The target is the error-prone repair protein UmuD from Pseudomonas syringae pv. actinidiae.

Target sequence: MNVASIRKLLPSAQKLPVISGCATGGFPNPAADYYEPPVSLDELLNTRAPHVWVVRLQGNSMEGAGLFSGSRLVVDRAVEALAGRIVLAYVDNQPLVKRLSGSPAGWVLESEHPDYKPVTPLEYEAMEVFGVVTWSITPHVG

Starting minibinder: SYLETNTQTIEGETPEEAAEDFKELAVLAAGRSTRIKNPDDVKILSVEDLGDNVYRVTFEYEKIVN

All structures and binding changes here are computed, not measured.

## Variant 1

The edit p.Leu25Trp enlarges a binder helix residue that rests against target Ile6, Trp53 and Phe130. Its predicted effect is strongly unfavorable for binding. No reliable pose emerges, perhaps because the indole is too bulky for this hydrophobic patch.

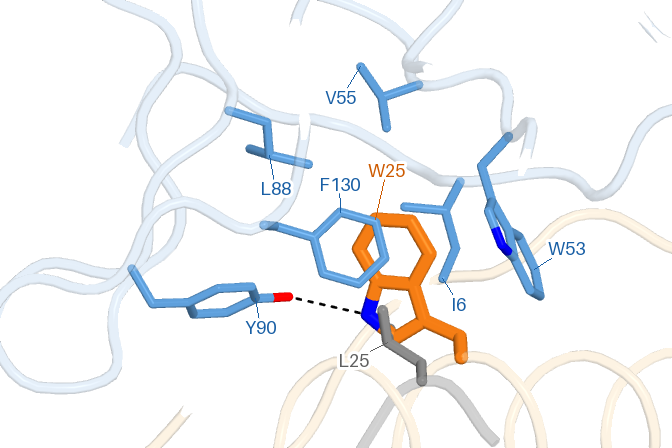
The p.Leu25Trp edit near target Ile6, Trp53 and Phe130, with the old side chain gray, the new one orange and target residues blue. Here and below, any dashes link polar atoms that lie close in one sampled model; the text follows the consensus of the predictions, so the two can differ.

## Variant 2

Next comes p.Gln8Trp + p.Glu11Leu + p.Leu28Val + p.Arg35Ser. In the binder's first strand, Gln8 hydrogen-bonds to target Tyr90, and Glu11 to target Ser5 while pairing with Arg72. Helical Leu28 contacts target Trp53, Arg77 and Phe130; loop Arg35 pairs with target Glu125.

On this prediction, binding would be much weaker. The placement is uncertain; removing two salt bridges may contribute, but no edit is isolated.

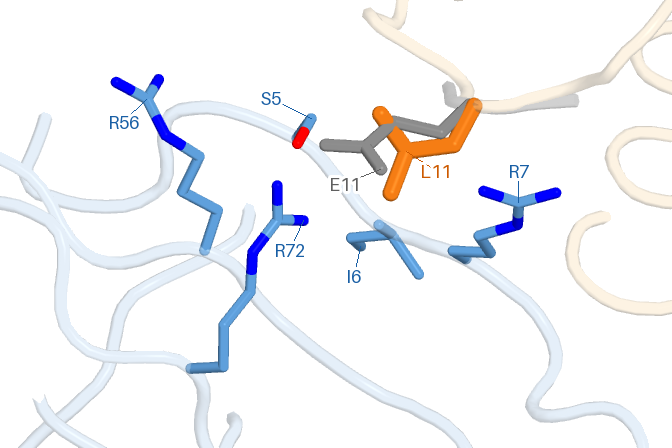
The p.Glu11Leu edit, overlaid on the earlier pose, near target Ser5, Arg7 and Arg72.

## Variant 3

In p.Glu13Asp + p.Ala30Phe, two binder loop residues change: Glu13, salt-bridged to target Arg7, and Ala30, which has no lasting contact. The variant is predicted to bind more strongly, and becomes the incumbent.

Asp13 keeps the bridge, while Phe30 lies against target Tyr90 and Asn93. Added aromatic packing is a plausible reason, though both edits arrive together.

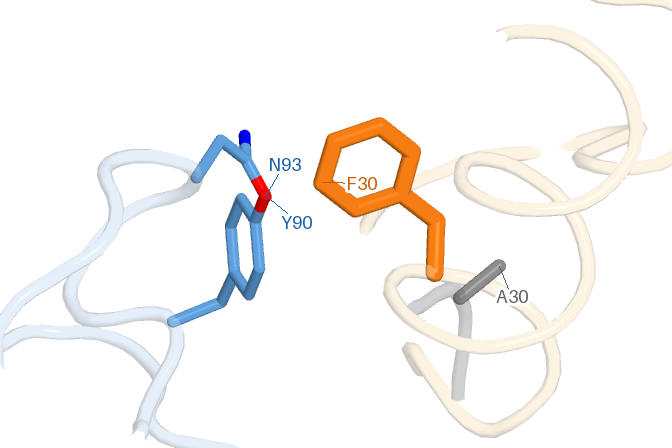
The p.Ala30Phe edit beside target Tyr90 and Asn93.

## Variant 4

The pair p.Glu11Ile + p.Glu17Asp alters binder Glu11, here bridging target Arg56 and Arg72, and helical Glu17, which grazes target Arg7 and Leu10. The computed effect is highly unfavorable. No dependable pose results; a hydrocarbon side chain facing those arginines is the likelier problem.

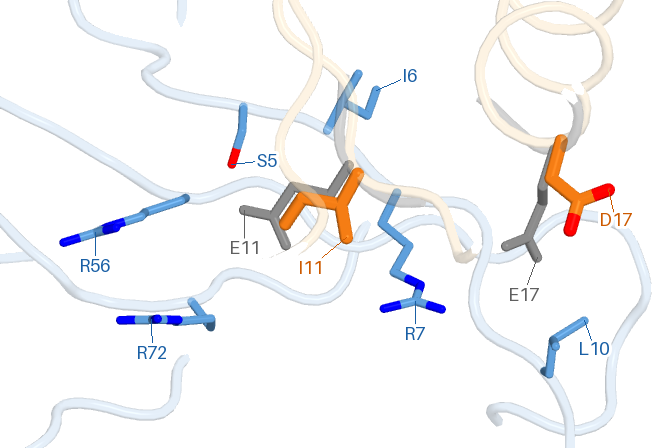
The p.Glu11Ile and p.Glu17Asp edits near target Arg7, Leu10, Arg56 and Arg72.

## Variant 5

With p.Asp21Val + p.Phe30Ala, the binder replaces a helix residue skimming target Lys8 and Trp53, and the ring covering target Tyr90 and Asn93. As modelled, this would make binding weaker.

Val21 gains packing on Trp53, but Ala30 loses its hold, and binder Asp13 parts from target Arg7. This fits a useful role for Phe30 without proving it.

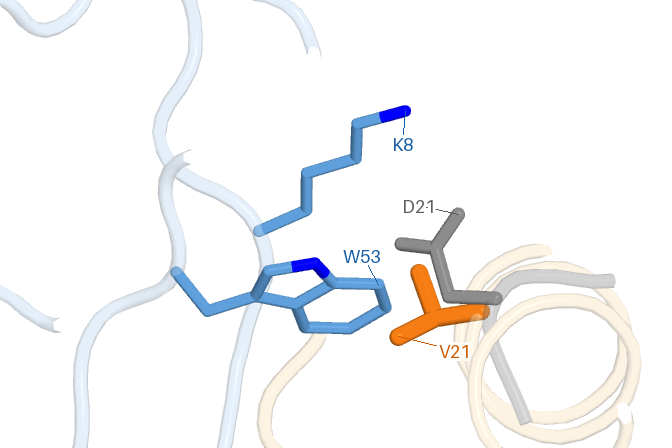
The p.Asp21Val edit beside target Lys8 and Trp53.

## Variant 6

This variant is p.Glu24Ile + p.Leu28Arg + p.Phe30Leu + p.Lys63Ile. Binder Glu24 pairs with target Lys8 and touches Trp53, Leu28 meets target Trp53, Arg77 and Phe130, Phe30 covers target Tyr90 and Asn93, and Lys63 brushes target Glu125.

Binding is expected to fall far below the incumbent's. No trustworthy pose forms. Losing the Lys8 bridge and putting a positive charge beside Arg77 could both hurt.

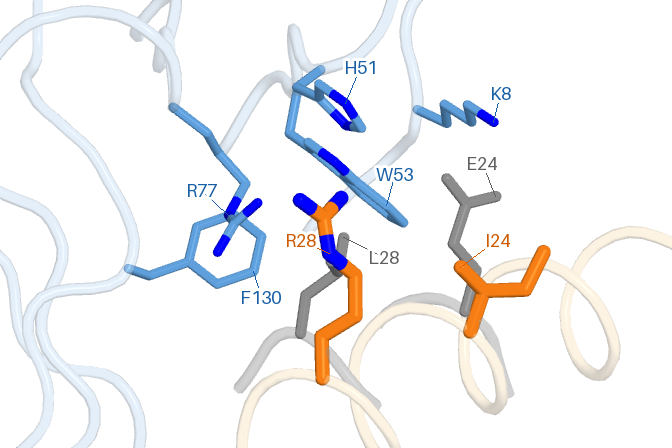
The p.Leu28Arg and p.Glu24Ile edits, overlaid on the earlier pose, near target Lys8, Trp53, Arg77 and Phe130.

## Variant 7

Here p.Glu4His + p.Gln8Ile + p.Ile10Tyr + p.Leu28Tyr changes three binder strand residues, which respectively graze target Asn93, hydrogen-bond to Tyr90 and touch Ile6. It also replaces the leucine against target Trp53, Arg77 and Phe130.

The predicted effect is severely unfavorable, with no reliable pose. Two tyrosines may crowd the interface, and isoleucine cannot supply glutamine's hydrogen bond.

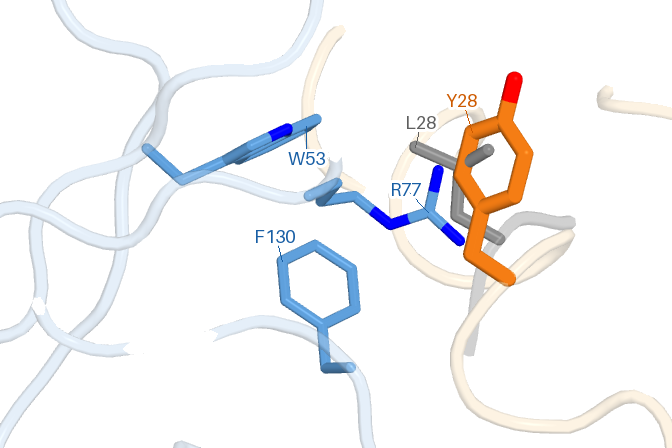
The p.Leu28Tyr edit near target Trp53, Arg77 and Phe130.

## Variant 8

The edit p.Gly12Leu adds a side chain just after the binder's first strand, where glycine scarcely reaches target Arg7. On this prediction, binding would be far weaker.

Leu12 finds no steady partner, while binder Glu24 and Leu28 lose packing on target Trp53 and Phe130, respectively. The loop may need glycine's backbone freedom to seat the helix.

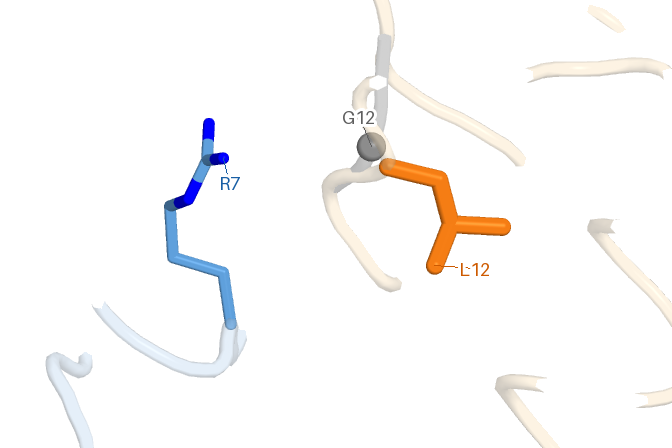
The p.Gly12Leu edit near target Arg7.

## Variant 9

With p.Glu17Ile, the binder helix loses a charge that lightly touches target Arg7 and Leu10. The variant is expected to bind on par with the incumbent, which stays. Ile17 makes no persistent contact, suggesting that this peripheral position contributes little here.

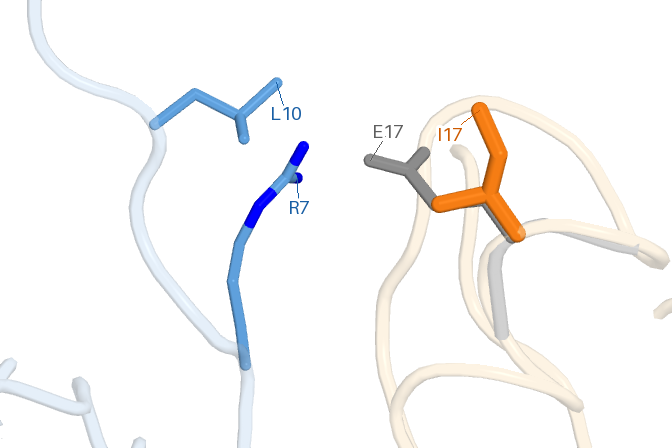
The p.Glu17Ile edit near target Arg7 and Leu10.

## Variant 10

The edit p.Arg32Lys replaces a binder loop arginine salt-bridged to target Glu128. Its computed effect is favorable, and it joins the incumbent. Lys32 keeps the charge but only grazes Glu128, so the contacts do not explain the gain.

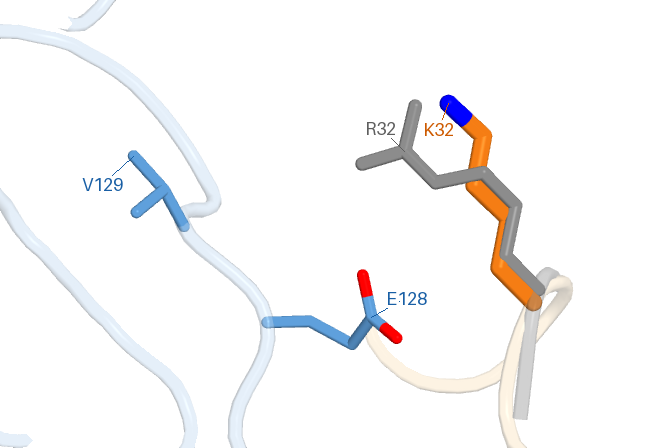
The p.Arg32Lys edit beside target Glu128 and Val129.

## Variant 11

In p.Ile10Met, the binder strand residue replaced is now only marginally in contact with target Ile6. As modelled, the edit would make binding stronger, and it is carried forward.

Met10 packs against Ile6, and binder Glu17 gains a salt bridge to target Arg7. The longer, flexible side chain probably reaches the hydrophobic surface more easily.

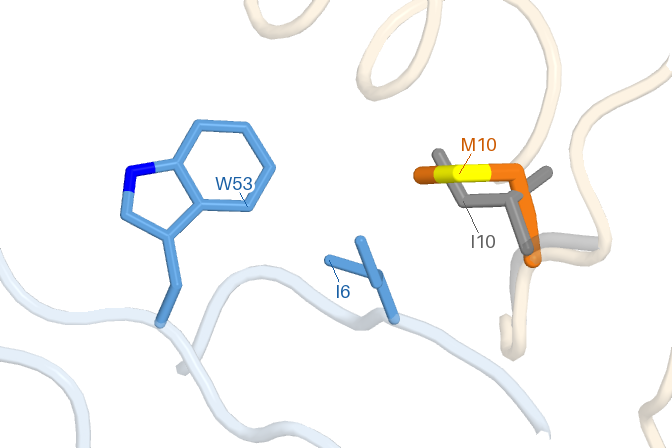
The p.Ile10Met edit near target Ile6 and Trp53.

## Variant 12

The pair p.Asp49Asn + p.Asn66Arg changes the binder's second strand and last residue, neither in steady contact with the target. Expected binding roughly matches the incumbent's, and the pair is set aside. Asn49 stays clear and Arg66 merely brushes target Glu125, probably too little to matter.

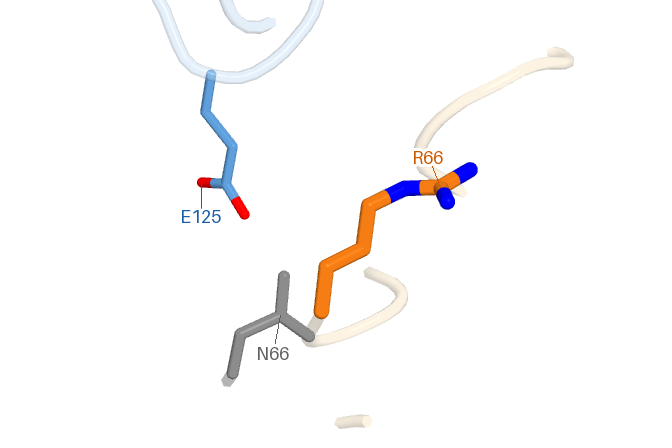
The p.Asn66Arg edit near target Glu125.

## Variant 13

In p.Thr9Ser + p.Glu11Gln, both binder residues form backbone hydrogen bonds with target Ile6. Thr9 also touches target Ala4 and Ser5, while Glu11 engages target Ser5, Arg7 and Arg72. The predicted effect is strongly unfavorable.

The backbone bonds survive, but Ser9 loses Ala4, and Gln11 loses Ser5 and the Arg72 bridge. Strand pairing alone appears insufficient, with the missing charge a likely cause.

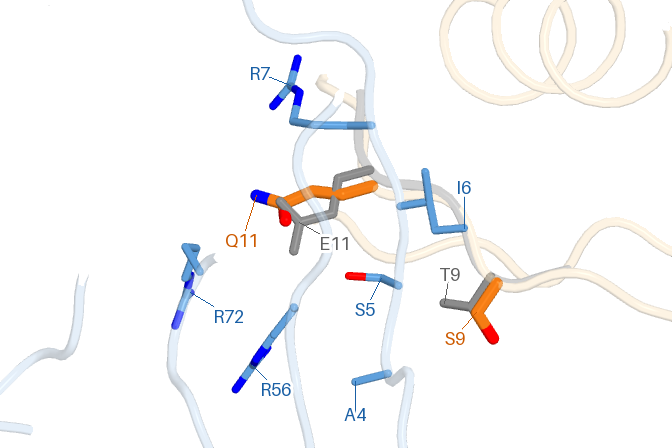
The p.Glu11Gln and p.Thr9Ser edits near target Ala4, Ser5, Ile6 and Arg72.

## Variant 14

The combination is p.Thr5Ile + p.Leu25Ile + p.Asp49Asn + p.Asn66Arg. Of these binder positions, only Leu25 steadily touches the target, at Ile6, Trp53 and Phe130. On this prediction, binding would be stronger, and all four edits enter the incumbent.

Ile25 keeps those partners and adds target Tyr90; the other three make no lasting contact. Since the last two edits were neutral together earlier, a better fit at position 25 is plausible, though p.Thr5Ile may contribute.

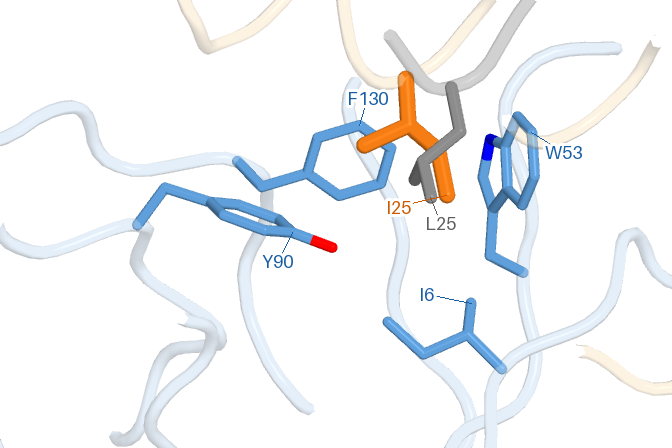
The p.Leu25Ile edit among target Ile6, Trp53, Tyr90 and Phe130.

## Variant 15

The pair p.Asn6Glu + p.Phe30Ala alters binder Asn6, hydrogen-bonded to target Gln94 and the Asn93 backbone, and the ring against target Tyr90 and Asn93. The variant is predicted to bind far more weakly than the incumbent.

Glu6 keeps only the Gln94 bond, and binder Lys32 releases target Met127 and Glu128. Ala30 still touches both partners, but offers less surface. Either edit could be responsible.

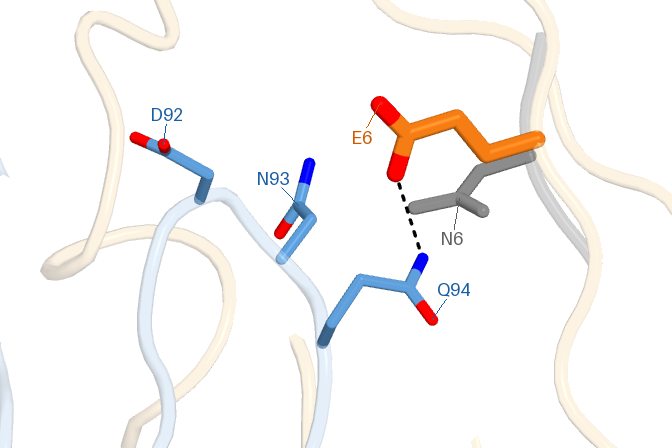
The p.Asn6Glu edit near target Asp92, Asn93 and Gln94.

## Variant 16

In p.Asn6Thr + p.Glu11Gln, binder Asn6 starts bonded to target Asn93 and Gln94, and Glu11 to target Ser5 and Arg72. The computed effect is highly unfavorable.

Thr6 misses the Asn93 backbone, and Gln11 again loses Ser5 and Arg72. Both positions seem to need their particular polar groups, though neither is tested alone.

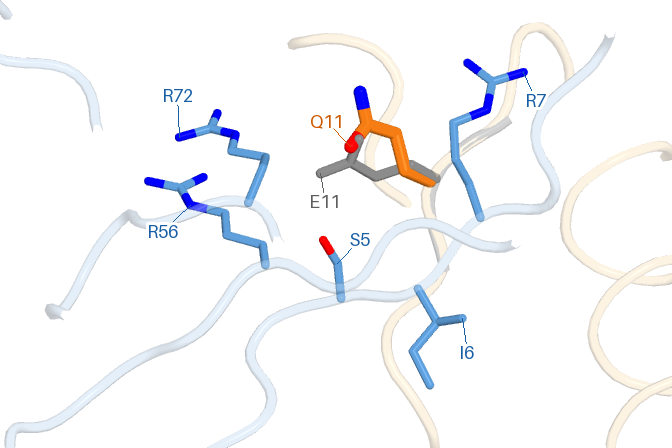
The p.Glu11Gln edit near target Ser5, Arg7, Arg56 and Arg72.

## What the predictions favor

The best design is variant 14, predicted to bind far better than the start, with a confidently modelled interface. It carries p.Thr5Ile + p.Ile10Met + p.Glu13Asp + p.Leu25Ile + p.Ala30Phe + p.Arg32Lys + p.Asp49Asn + p.Asn66Arg.

Final sequence: SYLEINTQTMEGDTPEEAAEDFKEIAVLAFGKSTRIKNPDDVKILSVENLGDNVYRVTFEYEKIVR

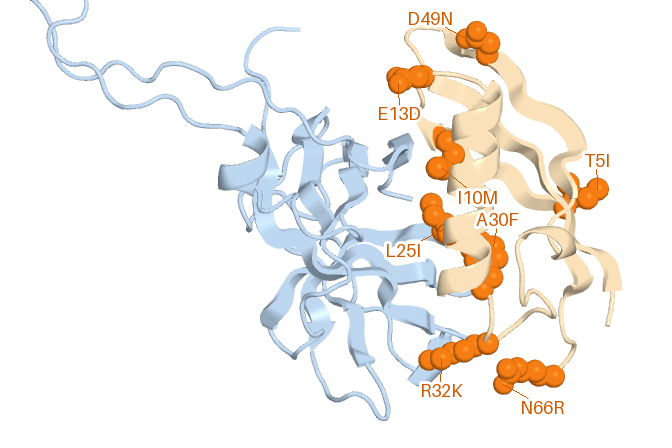
The final complex, with the target pale blue, the binder pale orange and side chains that differ from the start as orange spheres.

The predictions favor a binder strand paired with target Ile6 through positions 9 and 11. Glutamate at 11 engages target Ser5 and Arg72, methionine at 10 covers Ile6, and Asn6 and Gln8 provide hydrogen bonds around target Tyr90, Asn93 and Gln94.

On the helix, medium aliphatic side chains, Ile25 and Leu28, suit the target surface around Trp53 and Phe130, while binder Phe30 covers target Tyr90 and Asn93. At the rim, binder Asp13 and Glu24 complement target Arg7 and Lys8, and binder Lys32 meets target Glu128.

The clearest things to avoid are tryptophan at 25 and leucine in place of Gly12. Removing the charge at 11, replacing Asn6 or Leu28, and shrinking Phe30 also accompany weaker predicted binding, though always alongside other edits.